# Varying a nanobody against a DUF1722 domain-containing protein

The target is a DUF1722 domain-containing protein from Bacillota.

Target sequence: MNQHEKEKLWREYKYEVMWHSQAHYNQIRSVMKDNVEGEVLQRLIDEALALPPSKGAVINTFDHMWGYFKKEADDTEKNRHQTLKADFESEKTTSDELLSFIYTLATKYQSKYLLNSSILKNA

Starting nanobody, numbered sequentially along the chain: QLQLVESGGGLVQAGGSLRLSCTASGSAVSMGWFRQGPGKEREFVAVIFVADDKAYYVDSVKGRFTISRDNAKNTLYLQMNSLKSEDTAVYYCAAIAYGLGSYYLYWGKGTRVTVSS

Co-folded model of the target and the binder:
Amino acid sequence: MNQHEKEKLWREYKYEVMWHSQAHYNQIRSVMKDNVEGEVLQRLIDEALALPPSKGAVINTFDHMWGYFKKEADDTEKNRHQTLKADFESEKTTSDELLSFIYTLATKYQSKYLLNSSILKNA
Amino acid sequence: QLQLVESGGGLVQAGGSLRLSCTASGSAVSMGWFRQGPGKEREFVAVIFVADDKAYYVDSVKGRFTISRDNAKNTLYLQMNSLKSEDTAVYYCAAIAYGLGSYYLYWGKGTRVTVSS
Repeated sequence: MNQHEKEKLWREYKYEVMWHSQAHYNQIRSVMKDNVEGEVLQRLIDEALALPPSKGAVINTFDHMWGYFKKEADDTEKNRHQTLKADFESEKTTSDELLSFIYTLATKYQSKYLLNSSILKNA
Repeated sequence: QLQLVESGGGLVQAGGSLRLSCTASGSAVSMGWFRQGPGKEREFVAVIFVADDKAYYVDSVKGRFTISRDNAKNTLYLQMNSLKSEDTAVYYCAAIAYGLGSYYLYWGKGTRVTVSS
């Protein structure tokens, strides 16, 4: 796997990795500074995705993806971002509702990057 | 809360060998070695995945360094052979382990390796 292929793979999976494990996200970023085998990248992704997401990892990733829309979003969407986050923290909603909101924003604002990310591809 | 303690660093002649150890206070899902040479950023050296003990290396150390671990002792090793002056660095043990409801990346304090010509 050449460097371009590794970067493409990482762009595709980074939010799904972050959703599952901030630690794996940080480690992958550290190893990507070096010319490592593509198998190391793939193994770290697979290891992260095998772990159950934590509430904190979900909220953190939700906020990172929201950041793509923060400047374009209208007041209703900004309010819904805050409400969904609070409801998820208090267990009044699910992580699927958070992803559905991001998918809706990505469709409305034409974010091909997020729509092609692994975290949203099977939404 | 995972504690990582490195040992085995020191001064060694070029062409020589050295074995580093890292004792972990608990279980991890992956463990590895990074190093930071003078005036350089920290760089990846090797990783081992706990599930199957499969190991991977940066190209510059392949065939010279071997990462391994002893699961019963929660200890990670780096056998360094055919050492070069370019291998001079502080070597850090790293591990990913569960704690406080999530997975965290933990670092040791490092052990210094100096390769003299």

All structures and effects on binding described here come from computation, not experiment.

## Step 1: Val29→Arg and Tyr56→Gln

Where Val29→Arg and Tyr56→Gln are made together, the binder's predicted affinity falls steeply. In the starting nanobody, Val29 rests against target Glu47, while Tyr56 lies across target Glu39, Val40 and Arg43 and hydrogen-bonds to that arginine. The variant cannot be placed reliably, and this step alone cannot divide the blame. The start remains the working design.

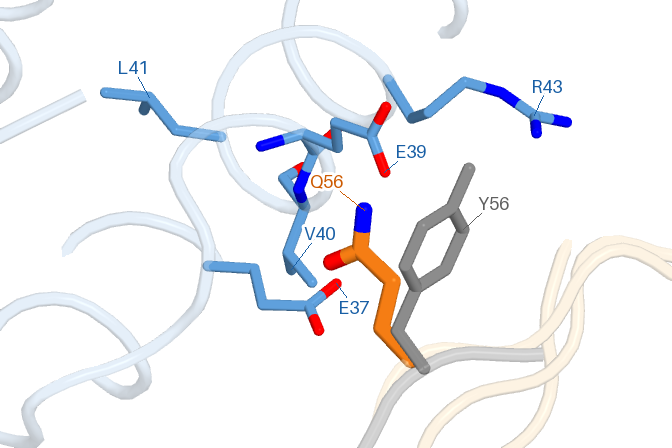
Tyr56→Gln is overlaid on the earlier pose near target Glu39, Val40 and Arg43, with the old side chain gray, the new one orange and target residues blue. The close-ups each come from a single predicted structure, whose polar contacts are dashed; only those that persist from model to model count as bonds in the text.

## Step 2: Phe49→Arg and Tyr104→Phe

With Phe49→Arg and Tyr104→Phe included, the binder is expected to fall far short of the working design. Its Phe49 sits against target Arg43, Leu44 and Glu47, whereas its Tyr104 only grazes target Ala23. No dependable pose emerges. Replacing a packed ring with a positive charge beside target Arg43 seems the likelier cause, though neither change is tested alone.

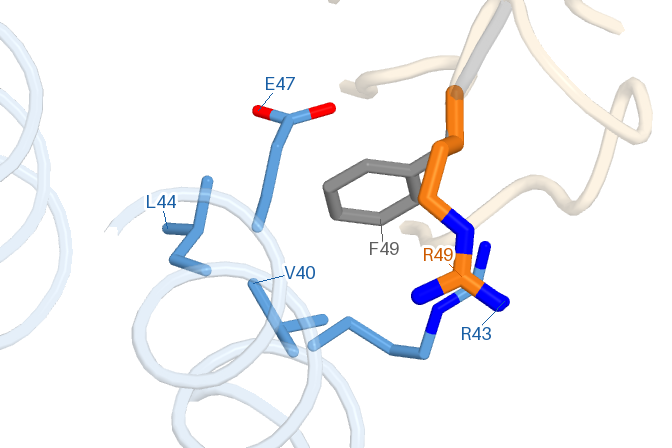
Phe49→Arg is overlaid on the earlier pose beside target Val40, Arg43, Leu44 and Glu47.

## Step 3: Val29→Arg

The variant carrying only Val29→Arg has much lower predicted affinity than the working design. Arginine might look like a natural partner for target Glu47, which the valine touches, yet no trustworthy complex results. The site may lack room for a long, charged side chain. This change alone is enough to produce a loss like that in step 1.

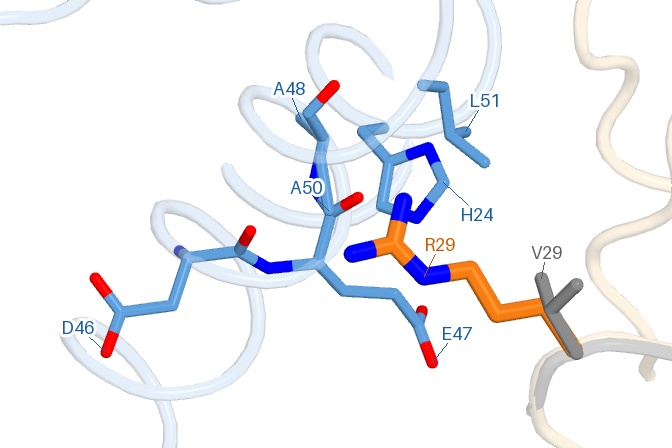
Val29→Arg is superimposed on the earlier pose near target His24, Glu47 and Leu51.

## Step 4: Ile96→Gln

Evaluated with Ile96→Gln, the binder is predicted to bind far more weakly than the working design. Its Ile96 nestles against target Ala23, His24 and Gln27; with glutamine, the binding arrangement becomes uncertain. A branched hydrocarbon probably fits this helical surface better than a flexible amide that needs hydrogen-bond partners.

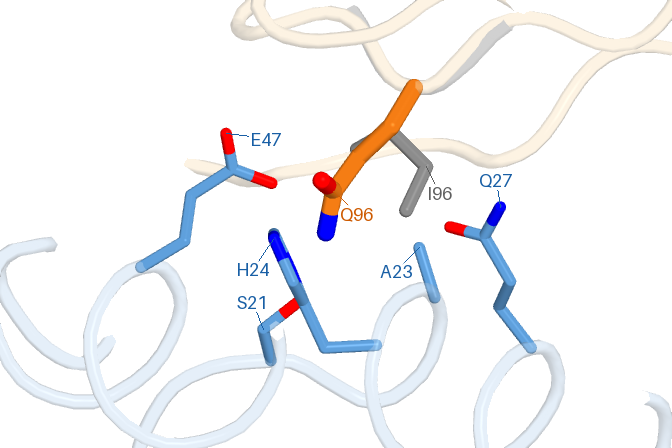
Ile96→Gln is laid over the earlier pose beside target Ala23, His24 and Gln27.

## Step 5: Val29→Ile

Grafting Val29→Ile onto the working design improves its predicted grip on the target. Isoleucine keeps the contact with target Glu47 and also reaches target Leu51, while binder Leu105 picks up a contact with target Asn26. One extra carbon plausibly fills space without arginine's length or charge. Ile29 joins the working design.

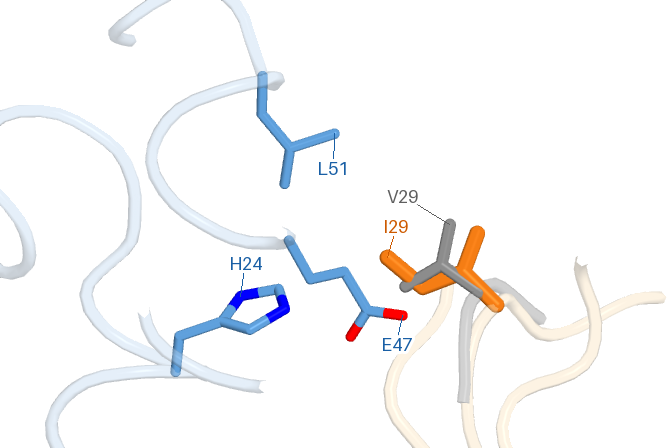
Val29→Ile is shown with target His24, Glu47 and Leu51.

## Step 6: Ser102→Leu

Where Ser102→Leu is made, predicted affinity is essentially preserved. Serine and leucine both merely brush target Ser54, so the added hydrophobic bulk apparently finds little to settle against. The working design keeps Ser102.

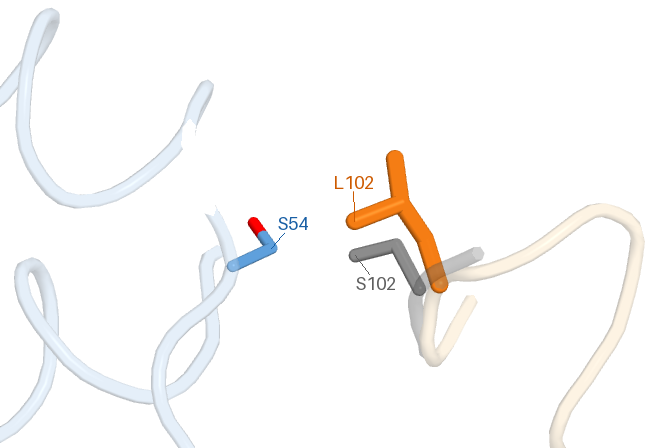
Ser102→Leu is shown beside target Ser54.

## Step 7: Leu105→Asn

As long as Leu105→Asn is included, the binder is expected to underperform the working design. Its Leu105 leans on target Ala23, Asn26 and Gln27. Asparagine makes no lasting contact, and the nanobody adopts another pose. The loss may reflect packing given up with nothing to replace it. Leucine stays.

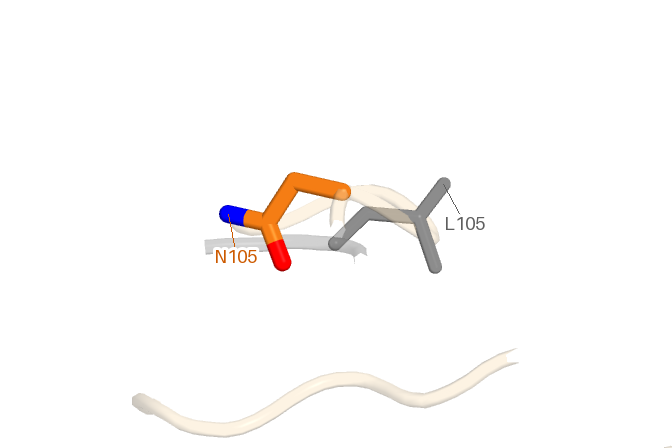
Leu105→Asn is shown with the old binder laid onto the new pose and no target residue near enough to draw.

## Step 8: Ser30→Gly

With Ser30→Gly on the binder, computed affinity drops far below that of the working design. The serine hydrogen-bonds to target Glu47, whereas glycine holds no consistent contact, and the pose changes. Removing a donor to the carboxylate is a likely cause, and glycine's flexibility may also loosen the loop.

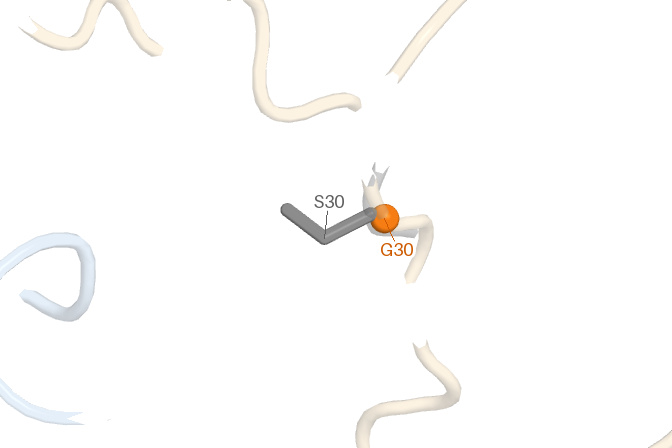
Ser30→Gly is shown with the old binder aligned to the new pose and no target residue within drawing range.

## Step 9: Ser102→Glu

Evaluated with Ser102→Glu, the binder is predicted to bind more strongly than the working design. Serine hardly reaches target Ser54, but glutamate both lies against it and hydrogen-bonds to it. Since leucine brings no gain here, the benefit probably comes from combining reach with a hydrogen-bond acceptor. Glu102 is carried forward alongside Ile29.

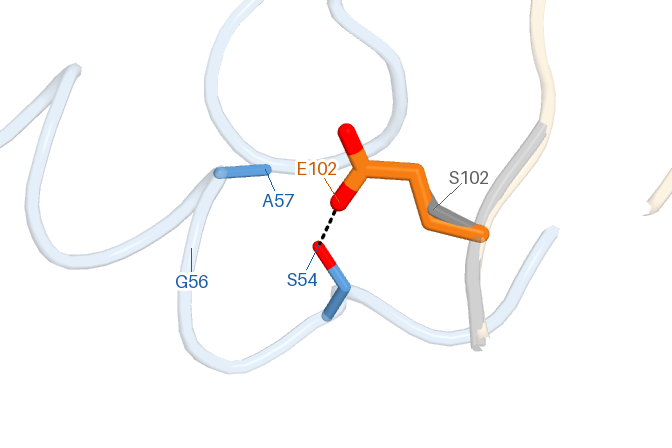
Ser102→Glu is shown with target Ser54, Gly56 and Ala57.

## Step 10: Ile96→Gln

Grafting Ile96→Gln onto the updated working design greatly loosens its predicted grip. As in step 4, the isoleucine contacts target Ala23, His24 and Gln27, and the glutamine variant has no reliable placement. The gains at binder positions 29 and 102 do not rescue this change.

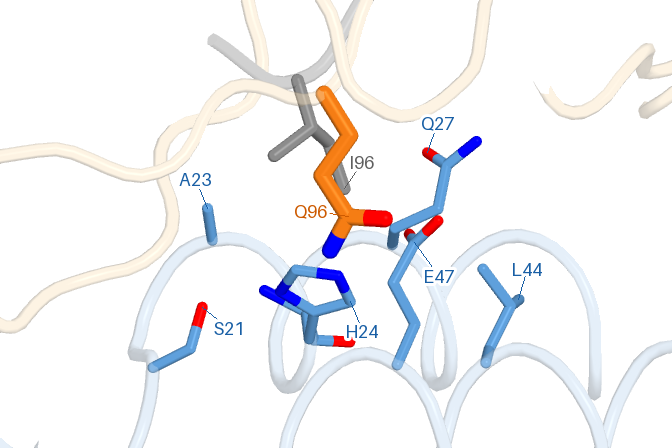
Ile96→Gln is overlaid on the earlier pose near target Ala23, His24, Gln27 and Leu44.

## Step 11: Val47→Phe and Ile96→Leu

Where Val47→Phe and Ile96→Leu are made, modelled affinity plunges. Binder Val47 normally meets target Val40, and binder Ile96 meets target Ala23, His24 and Gln27. Both replacements remain hydrophobic, yet no convincing complex forms, which suggests that shape matters too. Phenylalanine may crowd its site, or leucine's different branching may fit poorly; the pair cannot tell us which.

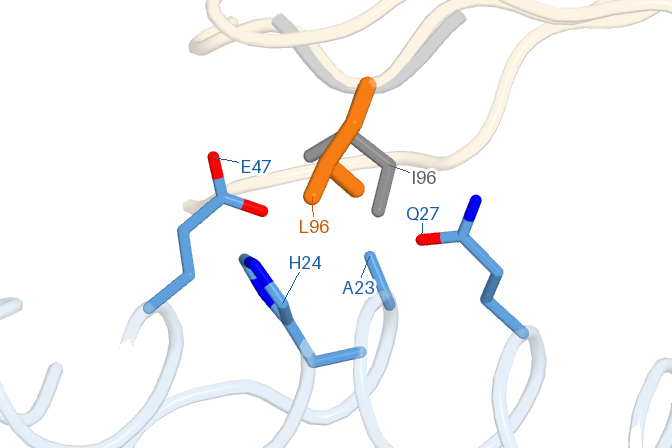
Ile96→Leu is shown with target Ala23, His24, Gln27 and Glu47.

## Step 12: Tyr56→Arg

With Tyr56→Arg included, the binder is expected to trail the working design by a wide margin. Its Tyr56 here covers target Glu39 and Val40 and hydrogen-bonds to the glutamate. Arginine could in principle pair with that acid, but its pose is unresolved. Loss of the ring is a plausible reason, perhaps compounded by repulsion from target Arg43.

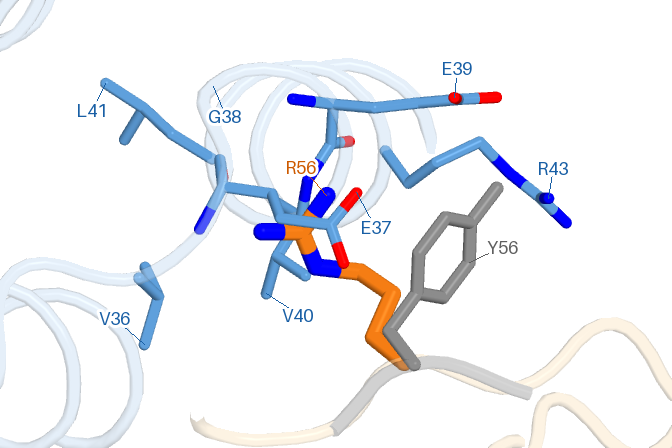
Tyr56→Arg is superimposed on the earlier pose near target Glu37, Glu39, Val40 and Arg43.

## Step 13: Ser30→Thr and Tyr104→His

The variant with Ser30→Thr and Tyr104→His has higher predicted affinity than the working design. Threonine preserves the hydrogen bond to target Glu47, and histidine, like tyrosine, only skims target Ala23. These contacts do not explain the gain, and neither change can be credited alone. Both enter the working design.

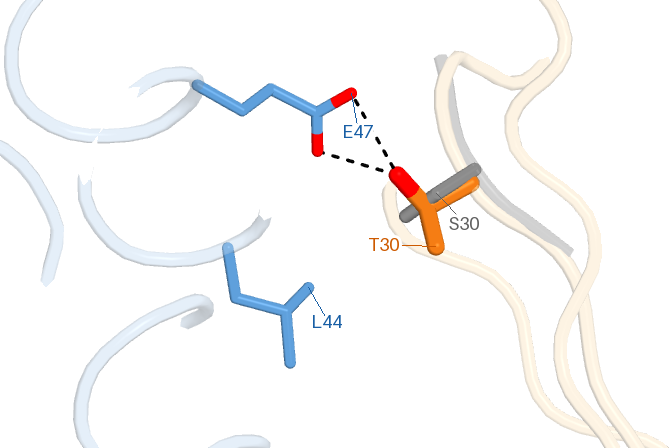
Ser30→Thr is shown beside target Leu44 and Glu47.

## Step 14: Lys54→Tyr and Tyr56→Asn

Evaluated with Lys54→Tyr and Tyr56→Asn, the binder is predicted to bind much more weakly than the working design. Beforehand, its Lys54 scarcely meets target Arg43, while its Tyr56 engages target Glu39, Val40 and Arg43.

The variant docks elsewhere. Binder Tyr54 lies against target Thr76 and Arg80, and binder Asn56 hydrogen-bonds to target Asp74 and Glu77. New contacts need not mean a better interface. Losing the ring at position 56 may be what displaces the binder, although the two changes are not separated.

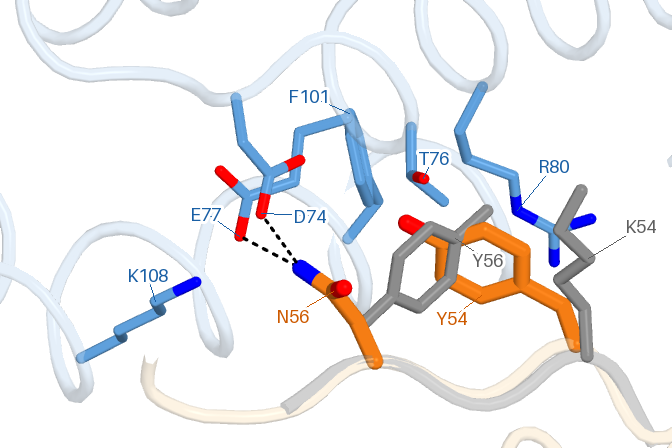
Lys54→Tyr and Tyr56→Asn are shown near target Asp74, Thr76, Glu77 and Arg80, with the old binder laid onto the new pose.

## Step 15: Leu105→Asp

Grafting Leu105→Asp onto the working design leaves its predicted grip about the same. Aspartate gives up leucine's contact with target Gln27, keeps those with target Ala23 and Asn26, and adds a hydrogen bond to the latter. That bond may offset the lost packing. Asparagine makes no such trade in step 7, though it is tested in an earlier design. Leu105 is retained.

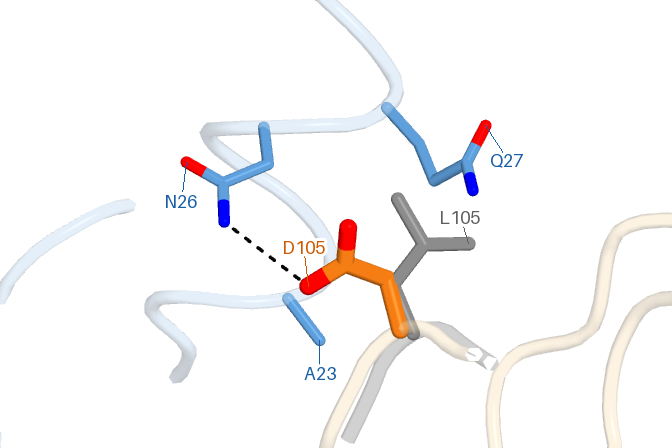
Leu105→Asp is shown with target Ala23, Asn26 and Gln27.

## Step 16: Tyr56→Asp

Where Tyr56→Asp is made, predicted affinity falls sharply. The tyrosine's hydrogen bond to target Glu39 and its packing across target Glu39, Val40 and Arg43 disappear. In the altered pose, aspartate just grazes target Ala23. With both positive and negative replacements faring badly, the site appears to need tyrosine's broad ring, and perhaps its hydroxyl, more than a charge.

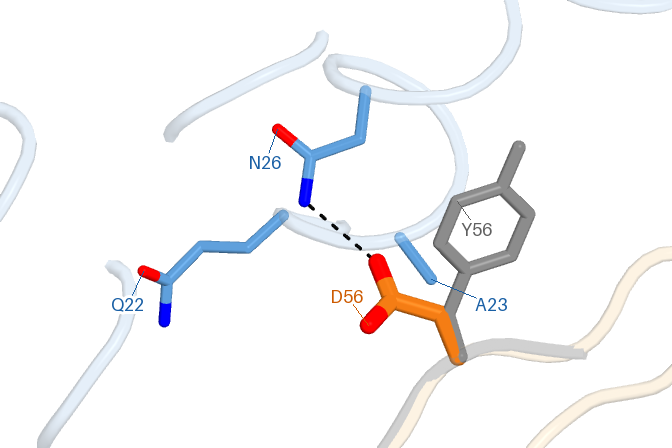
Tyr56→Asp is shown near target Gln22, Ala23 and Asn26, with the old binder aligned to the new pose.

## Step 17: Asp52→Asn

As long as Asp52→Asn is included, the binder is expected to lag far behind the working design. Its Asp52 forms a salt bridge with target Arg43, and the asparagine variant cannot be positioned with confidence. Because the swap nearly preserves shape while removing charge, it points to the charge as the important feature.

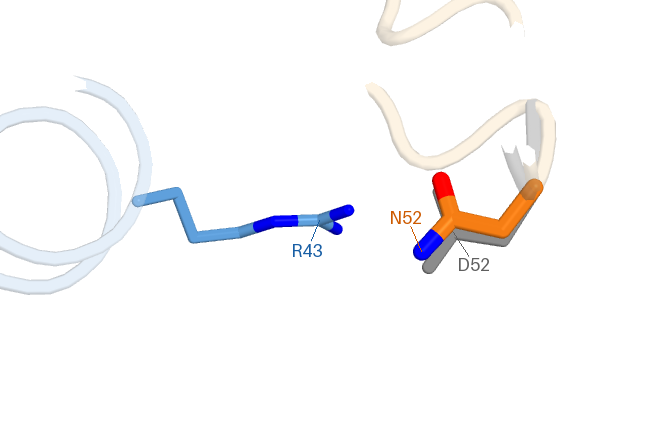
Asp52→Asn is overlaid on the earlier pose beside target Arg43.

## Step 18: His104→Leu

With His104→Leu on the binder, computed affinity roughly matches that of the working design. Either side chain makes only glancing contact with target Ala23. Histidine itself therefore seems unnecessary for the gain in step 13, which could still stem from adding threonine, removing tyrosine, or both. His104 stays.

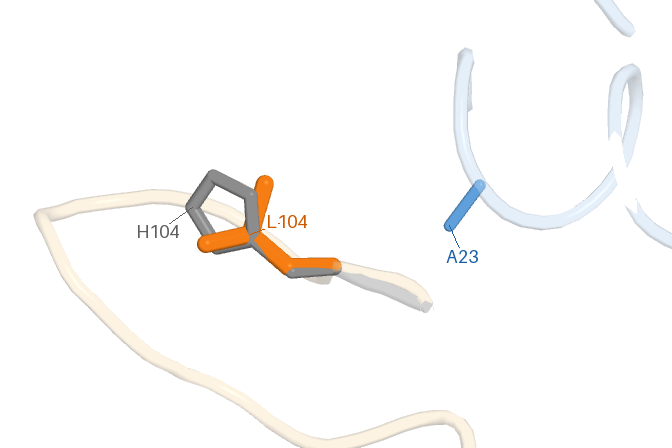
His104→Leu is shown beside target Ala23.

## Step 19: Thr30→Asn and Glu102→Leu

Evaluated with Thr30→Asn and Glu102→Leu, the binder is predicted to bind about as strongly as the working design. Its Asn30 keeps the hydrogen bond to target Glu47, rests against that residue and adds a bond to target Gln27. Its Leu102 loses glutamate's hold on target Ser54.

Elsewhere, binder Phe49 and Val58 gain contacts with target Glu47 and Val36, respectively, and binder Asp59 forms a backbone hydrogen bond with target Asn35. Binder Val47 parts from target Val40. Gains and losses may cancel, and neither change is kept.

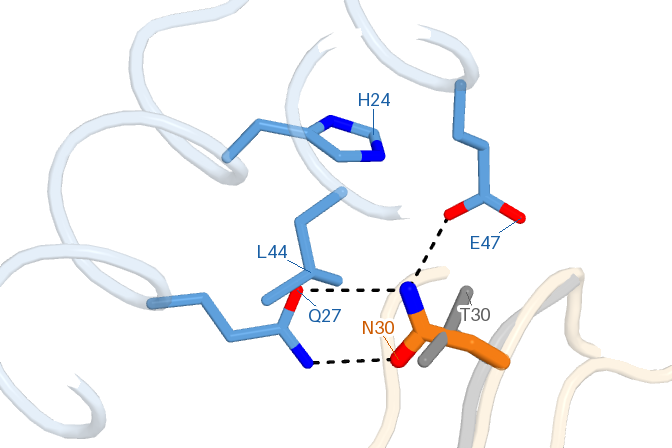
Thr30→Asn is shown with target His24, Gln27, Leu44 and Glu47.

## The final design and what the predictions favor

The best design carries Val29→Ile, Ser30→Thr, Ser102→Glu and Tyr104→His. It is predicted to bind far better than the start, with a confidently modelled interface.

Final sequence: QLQLVESGGGLVQAGGSLRLSCTASGSAITMGWFRQGPGKEREFVAVIFVADDKAYYVDSVKGRFTISRDNAKNTLYLQMNSLKSEDTAVYYCAAIAYGLGEYHLYWGKGTRVTVSS

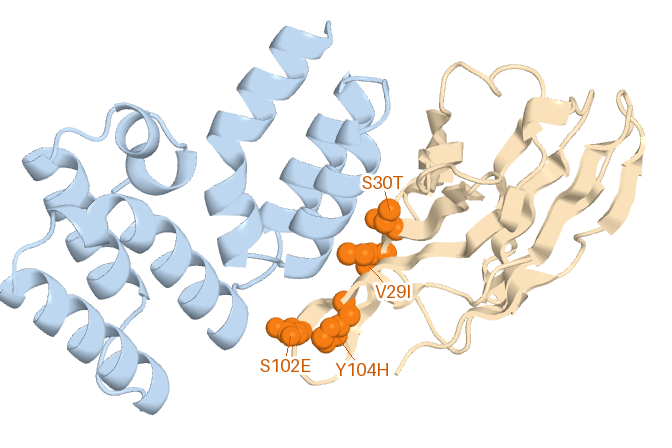
The whole final complex shows the target in pale blue and the binder in pale orange, with side chains that differ from the start as orange spheres.

The predictions favor well-fitted nonpolar and aromatic side chains against the target's helices. Binder Tyr56 covers target Glu39, Val40 and Arg43, binder Ile96 meets target Ala23, His24 and Gln27, and binder Phe49 sits on target Arg43 and Leu44. Isoleucine is preferred at binder position 29, beside target Glu47, although its contact with target Leu51 does not persist in the final model.

They also favor specific polar partners on the binder: a negative charge at 52 for target Arg43, a small hydrogen-bond donor at 30 for target Glu47, and glutamate at 102 for target Ser54. Position 104 accepts histidine or leucine, and 105 accepts leucine or aspartate. Binder Phe34, Phe44 and Tyr103 add packing, and binder Glu41 and Lys62 form salt bridges with target Lys33 and Glu37, but these positions are never varied.

The binder changes to avoid are arginine at 29, glycine at 30, asparagine at 52 or 105, glutamine at 96, and a charged replacement for Tyr56. Phenylalanine at 47, arginine at 49, tyrosine at 54, amides at 56 and leucine at 96 are suspect, but appear only in paired changes. In these models, a nearby opposite charge on the target is a poor reason to give up a side chain that already fits.